The target is a CARD domain-containing protein from Percomorphaceae, possibly just one domain of it.

Target sequence: MLFSVRSQFVDAVSDPVLNKMLDQLLQQDIINDEEKDSVATKTKADKARTLIDMVRKKGARASSDVIKLIRKLDVHLSEKLHLS

Starting nanobody, numbered sequentially: QVQLVESGGGLVQPGGSLRLSCAASGFTLEYADNYWVRQAPGKGPEWLSHMEALTDDTKYTDSVKGRFTISRDNAKNTLYLQMNSLKPDDTAVYYCVAGFELFEELAYWGQGTQVTVSS

Computed backbone of the complex, before any changes:
Amino acid sequence: MLFSVRSQFVDAVSDPVLNKMLDQLLQQDIINDEEKDSVATKTKADKARTLIDMVRKKGARASSDVIKLIRKLDVHLSEKLHLS
Amino acid sequence: QVQLVESGGGLVQPGGSLRLSCAASGFTLEYADNYWVRQAPGKGPEWLSHMEALTDDTKYTDSVKGRFTISRDNAKNTLYLQMNSLKPDDTAVYYCVAGFELFEELAYWGQGTQVTVSS
């Protein structure tokens, strides 16, 4: 593979999907208001990278919950992310 | 608390079958990358099979294709490796591994279960 799954996510995700993810993560108490606000003003690419980094720091339960969310919100994105 | 616990290993004759299990807690296997890895004495780890987090698509290394099958029971949060047509070369410690490729998160490893294929 020429590109990592992280890079593929950053390139492929849309800003509307990222915003829905942030809203859902806040609603589920995976992130707090300060974390959401710090990310919401960033460019799409920086928002995506920061979201990945925040989730990684929150551990395996958070990581599995976010994958579940991605599968729910964007089936084309999830299929694209497993390309190798 | 993340935990992966393998079971089902043992001694089996060539040509026999075994099913390994891996019970997970602390996260949901359905939404993780799931792997089986084995390590034979004096050799490096061999990554046998991968069930991808986002699609459940499966991949196998050539040495086990057609003989081994990875599967998962989501209700039990348990991963399986069905091993058929076992050969002496399959003798190894088998590990269940889970991770998250999207997050570049380090993989979580079970303790391993010994499989010995011998006459």

All structures and binding effects described here are computational predictions, not measurements.

## Variant 1: T28I, Y31F, E101Q

With T28I, Y31F and E101Q, predicted affinity is far lower than for the starting design, our baseline. In that design, CDR1's Tyr31 lies against target Ser64, Ile67, Lys68 and Arg71, Thr28 grazes Ser64, and CDR3's Glu101 meets Val5. The variant has no reliable pose, so its contacts cannot identify the costly replacement.

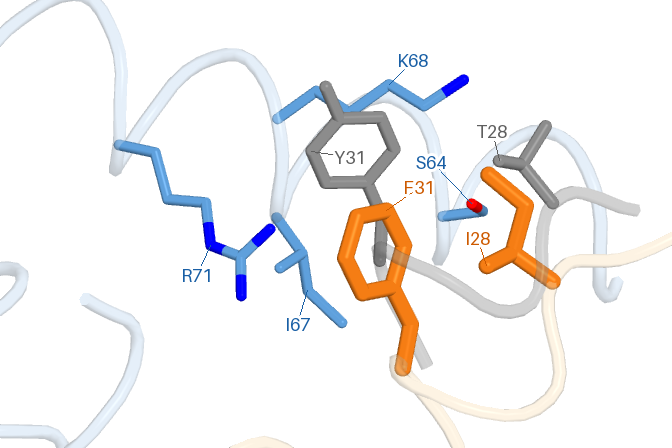
Y31F and T28I near target Ser64, Ile67, Lys68 and Arg71, with old side chains gray, new ones orange and target residues blue. The close-ups each come from a single predicted structure, whose polar contacts are dashed; some don't hold up in repeat predictions, and the text doesn't count them.

## Variant 2: G26A, Y31V, L54F

Combining G26A, Y31V and L54F gives what is expected to be a weaker binder. Ala26 remains peripheral, the shorter Val31 no longer reaches target Arg71, and CDR2's Phe54 trades target Ser78 and Leu81 for Leu83. Although binder Thr28 gains a hydrogen bond to Lys68, those from binder Asp57 to His82 and from Phe103's backbone to Arg56 disappear, which may contribute.

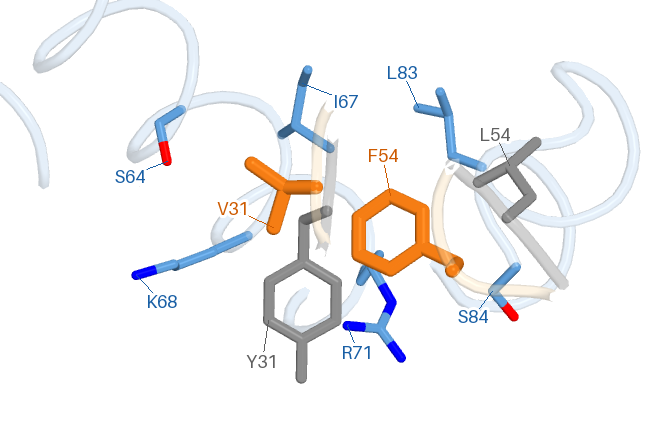
L54F and Y31V near target Ile67, Lys68, Arg71 and Leu83, with the old binder laid onto the new pose.

## Variant 3: F27L, F100V, L102P

The F27L, F100V, L102P variant is predicted to bind much more weakly. Binder Phe27 and Phe100 normally share target Ala60, while Leu102 sits against the hydrophobic Val5, Phe9, Ile52 and Ile67. No dependable pose emerges, perhaps because smaller side chains cover less surface and proline constrains CDR3.

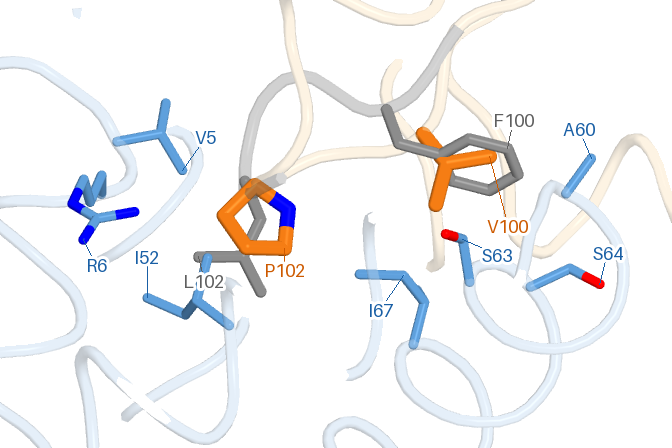
L102P and F100V laid onto the earlier pose, near target Val5, Ile52, Ala60 and Ile67.

## Variant 4: L54F, T55G, D56G

Predicted affinity is higher with L54F, T55G and D56G, all in CDR2. Binder Phe54 keeps target Ile67 and Arg71 and reaches Leu83 and Ser84, while the glycines give up a contact with His82 and a faint one with Arg71. Elsewhere, binder Thr28 gains a hydrogen bond to Ser64 and Phe100 reaches Ile67. Flexible glycines may help seat the ring, but L54F also appeared in variant 2 and cannot take the credit alone. This becomes the baseline.

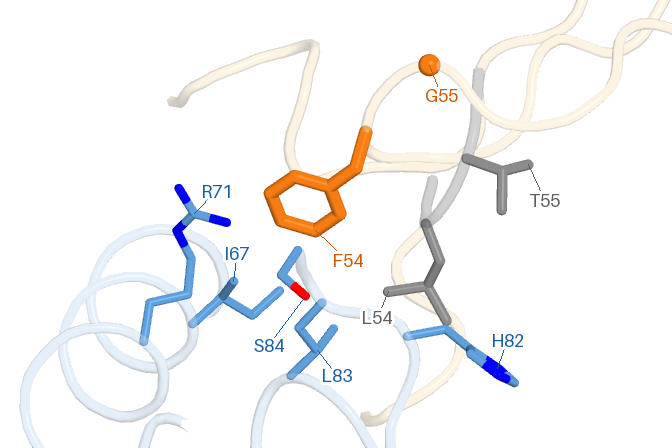
L54F and T55G near target Ile67, Arg71, His82 and Leu83, with the old binder laid onto the new pose.

## Variant 5: A107P

A107P alone is predicted to bind more tightly. Neither residue makes steady target contact at this CDR3 position, and binder Glu104 actually loses salt bridges to target Arg6 and Arg56, so the contacts do not explain the gain. Proline may steady the loop. It joins the baseline.

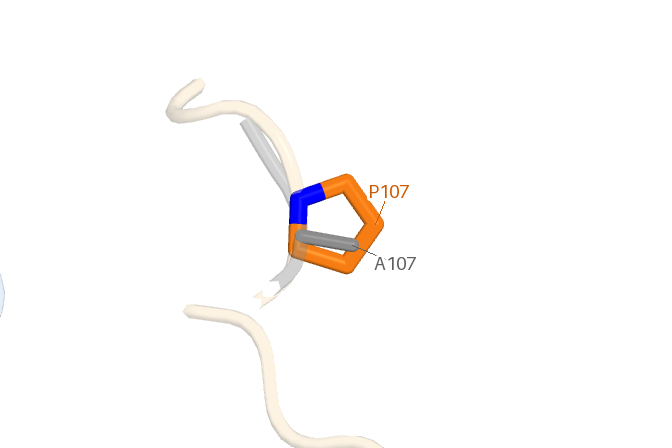
A107P, with no target residue close enough to draw.

## Variant 6: L102A, F103S, Y108L

With L102A, F103S and Y108L, the nanobody is expected to be a far weaker binder. In the baseline, its Phe103 nestles among target Ile52, Val55, Arg56, Ser63, Val66 and Ile67, Leu102 covers the adjoining hydrophobic patch, and Tyr108 rests on Gly59 and Ala60. Stripping away so much nonpolar surface plausibly explains why no convincing pose remains.

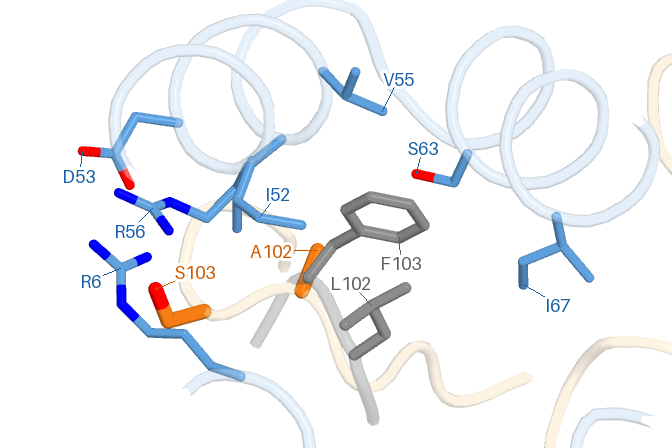
F103S and L102A laid onto the earlier pose, near target Ile52, Val55, Arg56 and Ile67.

## Variant 7: G26A, F103K, E104P

G26A, F103K and E104P leave predicted affinity much lower, with no trustworthy pose. If the binder stayed put, Lys103 would bring positive charge into a largely hydrophobic site beside target Arg56. Pro104 would also restrict the backbone and remove the glutamate against target Arg6. Either could be costly.

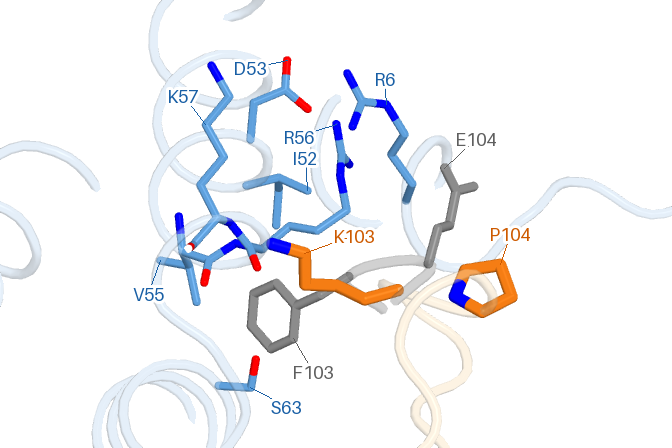
F103K and E104P laid onto the earlier pose, near target Arg6, Ile52, Val55 and Arg56.

## Variant 8: Y31F, F100I, Y108H

The variant carrying Y31F, F100I and Y108H is predicted to bind far more weakly. The original binder rings span target Gly59 to Lys68, with Phe100 against Ala60, Ser63, Ser64 and Ile67. Both tyrosine hydroxyls and that central ring go at once, and the unresolved pose cannot separate their effects.

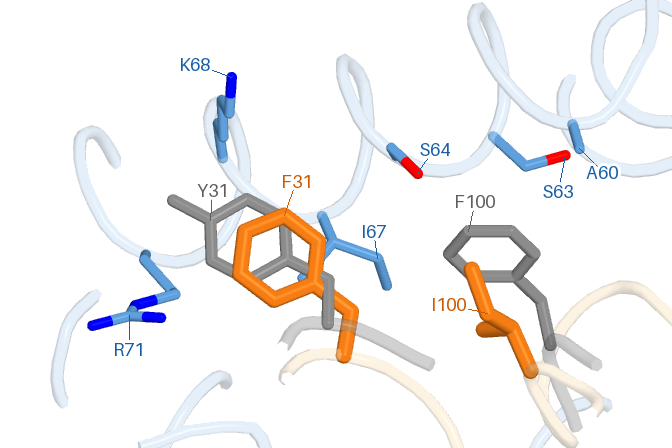
Y31F and F100I near target Ala60, Ser63, Ser64, Ile67 and Lys68.

## Variant 9: T28D

On its own, T28D lowers predicted affinity. Binder Thr28 hydrogen-bonds to target Ser64 through both backbone and side chain, whereas Asp28 only brushes Ser64 and Lys68. Binder Phe100 also slips off Ser64. In this setting, aspartate seems to give up useful contacts without finding a charge partner.

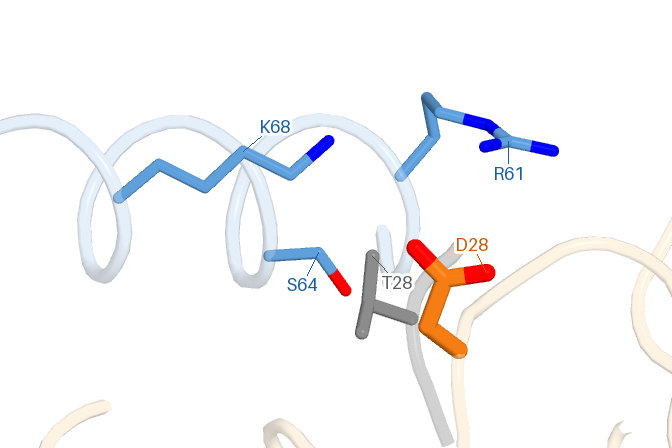
T28D near target Arg61, Ser64 and Lys68.

## Variant 10: G26A, E104R, Y108F

G26A, E104R and Y108F together are expected to make a weaker binder. Its Arg104 puts positive charge close to target Arg6, where glutamate sat before, making repulsion a plausible cause. Binder Phe108 also loses the tyrosine's hold on Gly59 and Ala60, while Ala26 stays marginal.

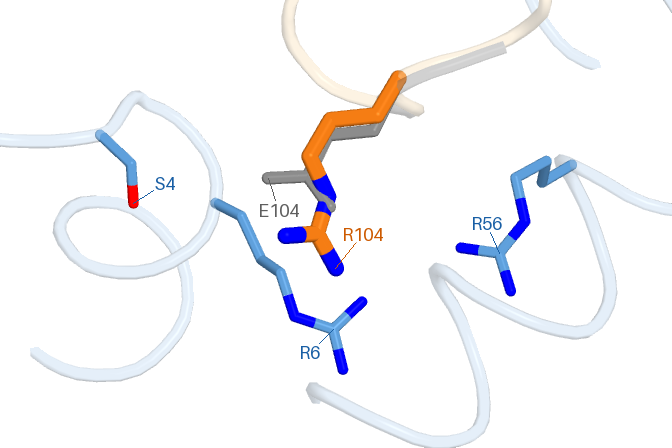
E104R near target Ser4, Arg6 and Arg56.

## Variant 11: G26A, Y31I, F100I

Predicted affinity is far lower for G26A, Y31I and F100I. Binder Tyr31 and Phe100 both lie against target Ser64 and Ile67 in the baseline, and the variant has no credible pose. Isoleucine is hydrophobic, but its branched shape may be a poor substitute for a flat ring along this helix.

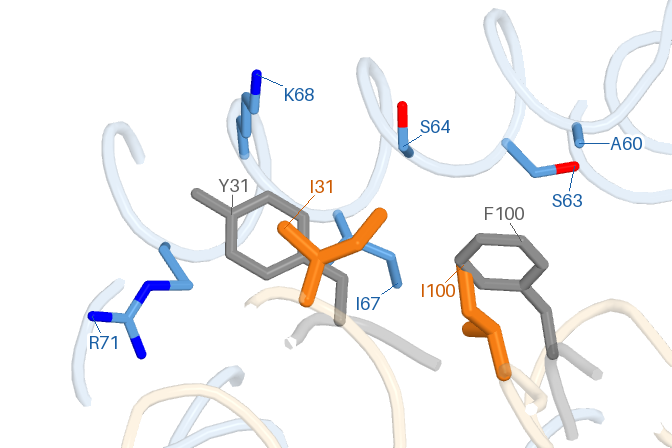
Y31I and F100I near target Ala60, Ser64, Ile67 and Lys68.

## Variant 12: Y108F

Y108F leaves predicted affinity about the same, and the baseline keeps tyrosine. Binder Phe108 still touches target Ala60, but loses Gly59 and the hydrogen bond to Ala60's backbone. The hydroxyl therefore looks dispensable, which points toward E104R or G26A in variant 10.

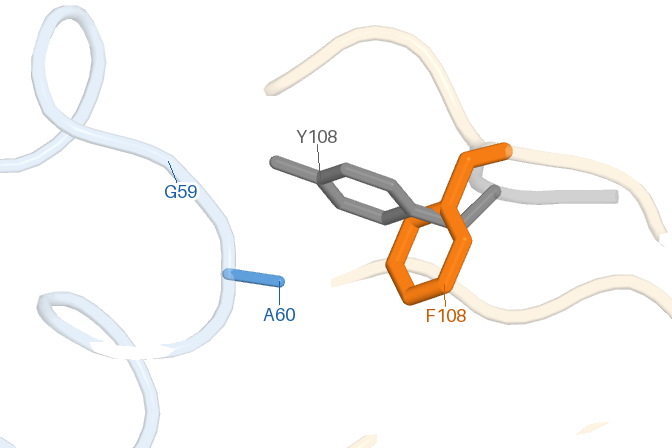
Y108F beside target Gly59 and Ala60.

## Variant 13: G26A, Y31W, F103L

With G26A, Y31W and F103L, the binder is predicted to bind much more weakly. Its Trp31 might crowd target Ser64, Ile67 and Lys68, while Leu103 might underfill the site around Val55 and Val66. Without a reliable pose, both explanations remain tentative.

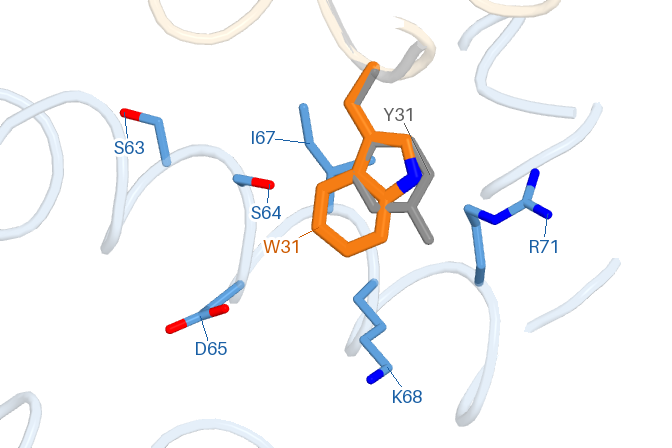
Y31W laid onto the earlier pose, near target Ser64, Ile67, Lys68 and Arg71.

## Variant 14: E52S

The E52S variant is expected to be a weaker binder. At this CDR2 position, neither the baseline's glutamate nor serine touches the target steadily. The effect may be indirect: binder Thr28 loses a hydrogen bond to target Ser64, Val2 leaves Ala60, and Phe54 leaves Ser84.

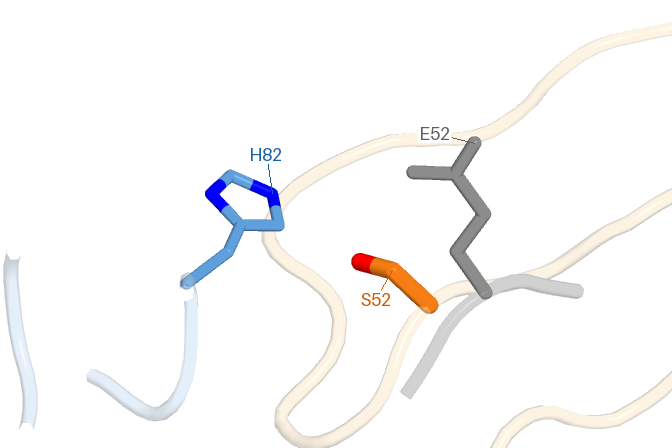
E52S near target His82.

## Variant 15: F27Y, T28S, L102V

F27Y, T28S and L102V give much lower predicted affinity and no dependable pose. The chemistry is conservative, but Val102 may be too short to reach target Val5, Phe9 and Ile52. The CDR1 replacements could also disturb contacts with target Ala60 and Ser64.

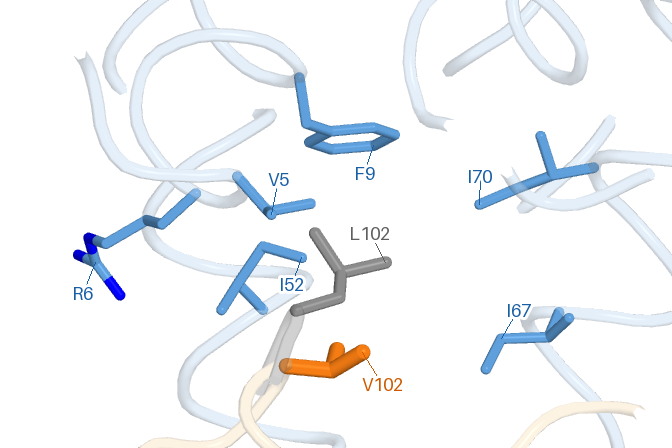
L102V laid onto the earlier pose, near target Val5, Phe9, Ile52 and Ile67.

## Variant 16: T28H, Y31H, F103A

Introducing T28H, Y31H and F103A is expected to yield a far weaker binder. Alanine would leave Phe103's hydrophobic site mostly empty, and the histidines alter both CDR1 residues that meet target Ser64. The pose is too uncertain to apportion the loss.

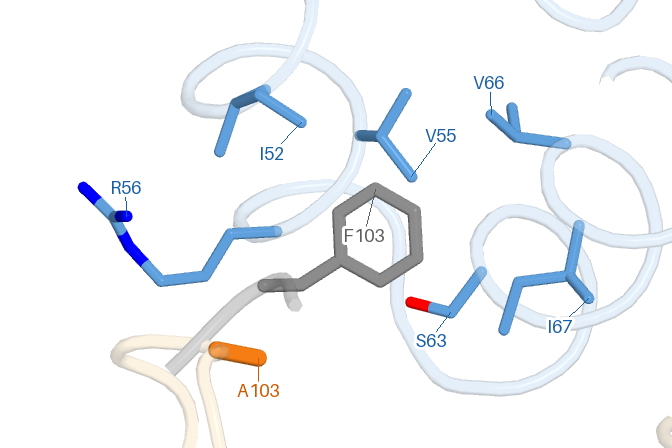
F103A laid onto the earlier pose, near target Ile52, Val55, Val66 and Ile67.

## Variant 17: T28D, E52S, E105F

The combination of T28D, E52S and E105F is predicted to bind more tightly. In CDR3, Phe105 gives up glutamate's hydrogen bond to target Ser63 and lies against Arg56 and Ser63. Binder Asp28 now forms a salt bridge with target Arg61, despite the nearby negative Asp65, and Ser52 grazes His82. The backbones of binder Glu30 and Ala53 regain hydrogen bonds to Arg71, and Phe54 shifts from Leu83 and Ser84 to Ile70.

T28D and E52S each lowered predicted affinity alone, so Phe105 may outweigh them or support a pose that suits them, though it is never tested separately. All three enter the baseline.

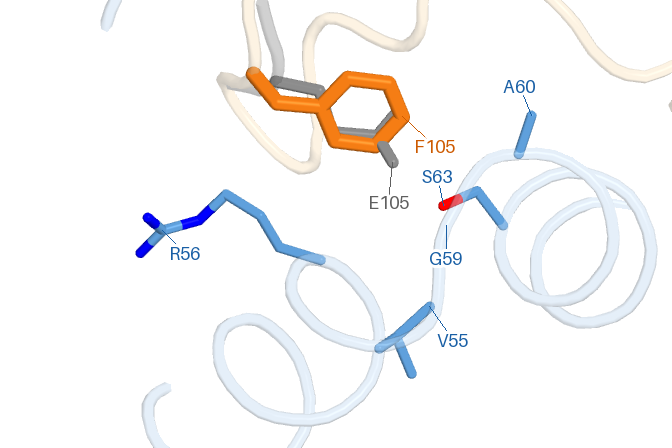
E105F near target Val55, Arg56, Ala60 and Ser63.

## Variant 18: F100I

With only F100I, predicted affinity is far lower. Binder Phe100 lies across target Ala60, Ser63 and Ser64, and isoleucine yields no reliable pose. These small residues seem to need a broad ring over them. This replacement might also account for variants 8 and 11, leaving their Tyr31 replacements hard to judge.

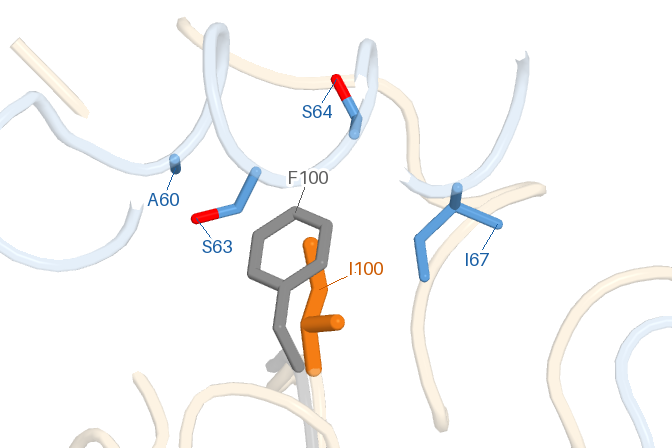
F100I near target Ala60, Ser63, Ser64 and Ile67.

## Variant 19: F100D, F103Y, E104I

F100D, F103Y and E104I produce a variant predicted to bind far more weakly, with no convincing pose. Binder Asp100 removes the ring over target Ala60, Tyr103 adds a hydroxyl to a mostly nonpolar site, and Ile104 removes the negative charge beside target Arg6. Given F100I, losing Phe100 could be enough.

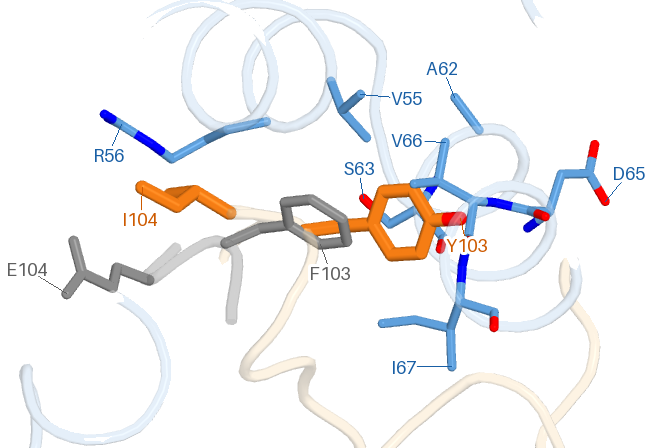
F103Y and E104I laid onto the earlier pose, near target Val55, Arg56, Val66 and Ile67.

## The resulting design

Variant 17 is the best overall, carrying T28D, E52S, L54F, T55G, D56G, E105F and A107P. It has a confidently modelled interface and is predicted to bind far more tightly than the starting nanobody.

Final sequence: QVQLVESGGGLVQPGGSLRLSCAASGFDLEYADNYWVRQAPGKGPEWLSHMSAFGGDTKYTDSVKGRFTISRDNAKNTLYLQMNSLKPDDTAVYYCVAGFELFEFLPYWGQGTQVTVSS

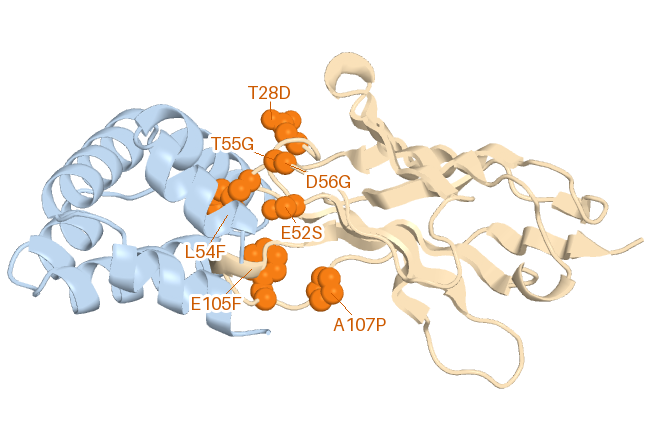
The whole final complex, with the target pale blue, the binder pale orange and side chains that differ from the start as orange spheres.

The predictions favor a hydrophobic CDR3 against this helical surface: Phe100 over target Ala60, Ser63 and Ser64, Leu102 against Val5 and Phe9, and Phe103 among Ile52, Val55, Val66 and Ile67. The evidence is clearest for Phe100, since the other two were only replaced in combinations. Around this core, they favor binder Tyr31 along target Ile67 and Lys68, Phe54 followed by glycines near Ile70, Leu81 and His82, Phe105 against Arg56, and a noncontacting Pro107. Binder Asp28 pairs with target Arg61 but is favored only alongside Ser52 and Phe105, while Tyr108 can spare its hydroxyl.

The same predictions argue against shrinking the core side chains or making them polar, against swapping the ring at binder position 100 for a branched residue, and, more tentatively, against positive charge at position 104 beside target Arg6.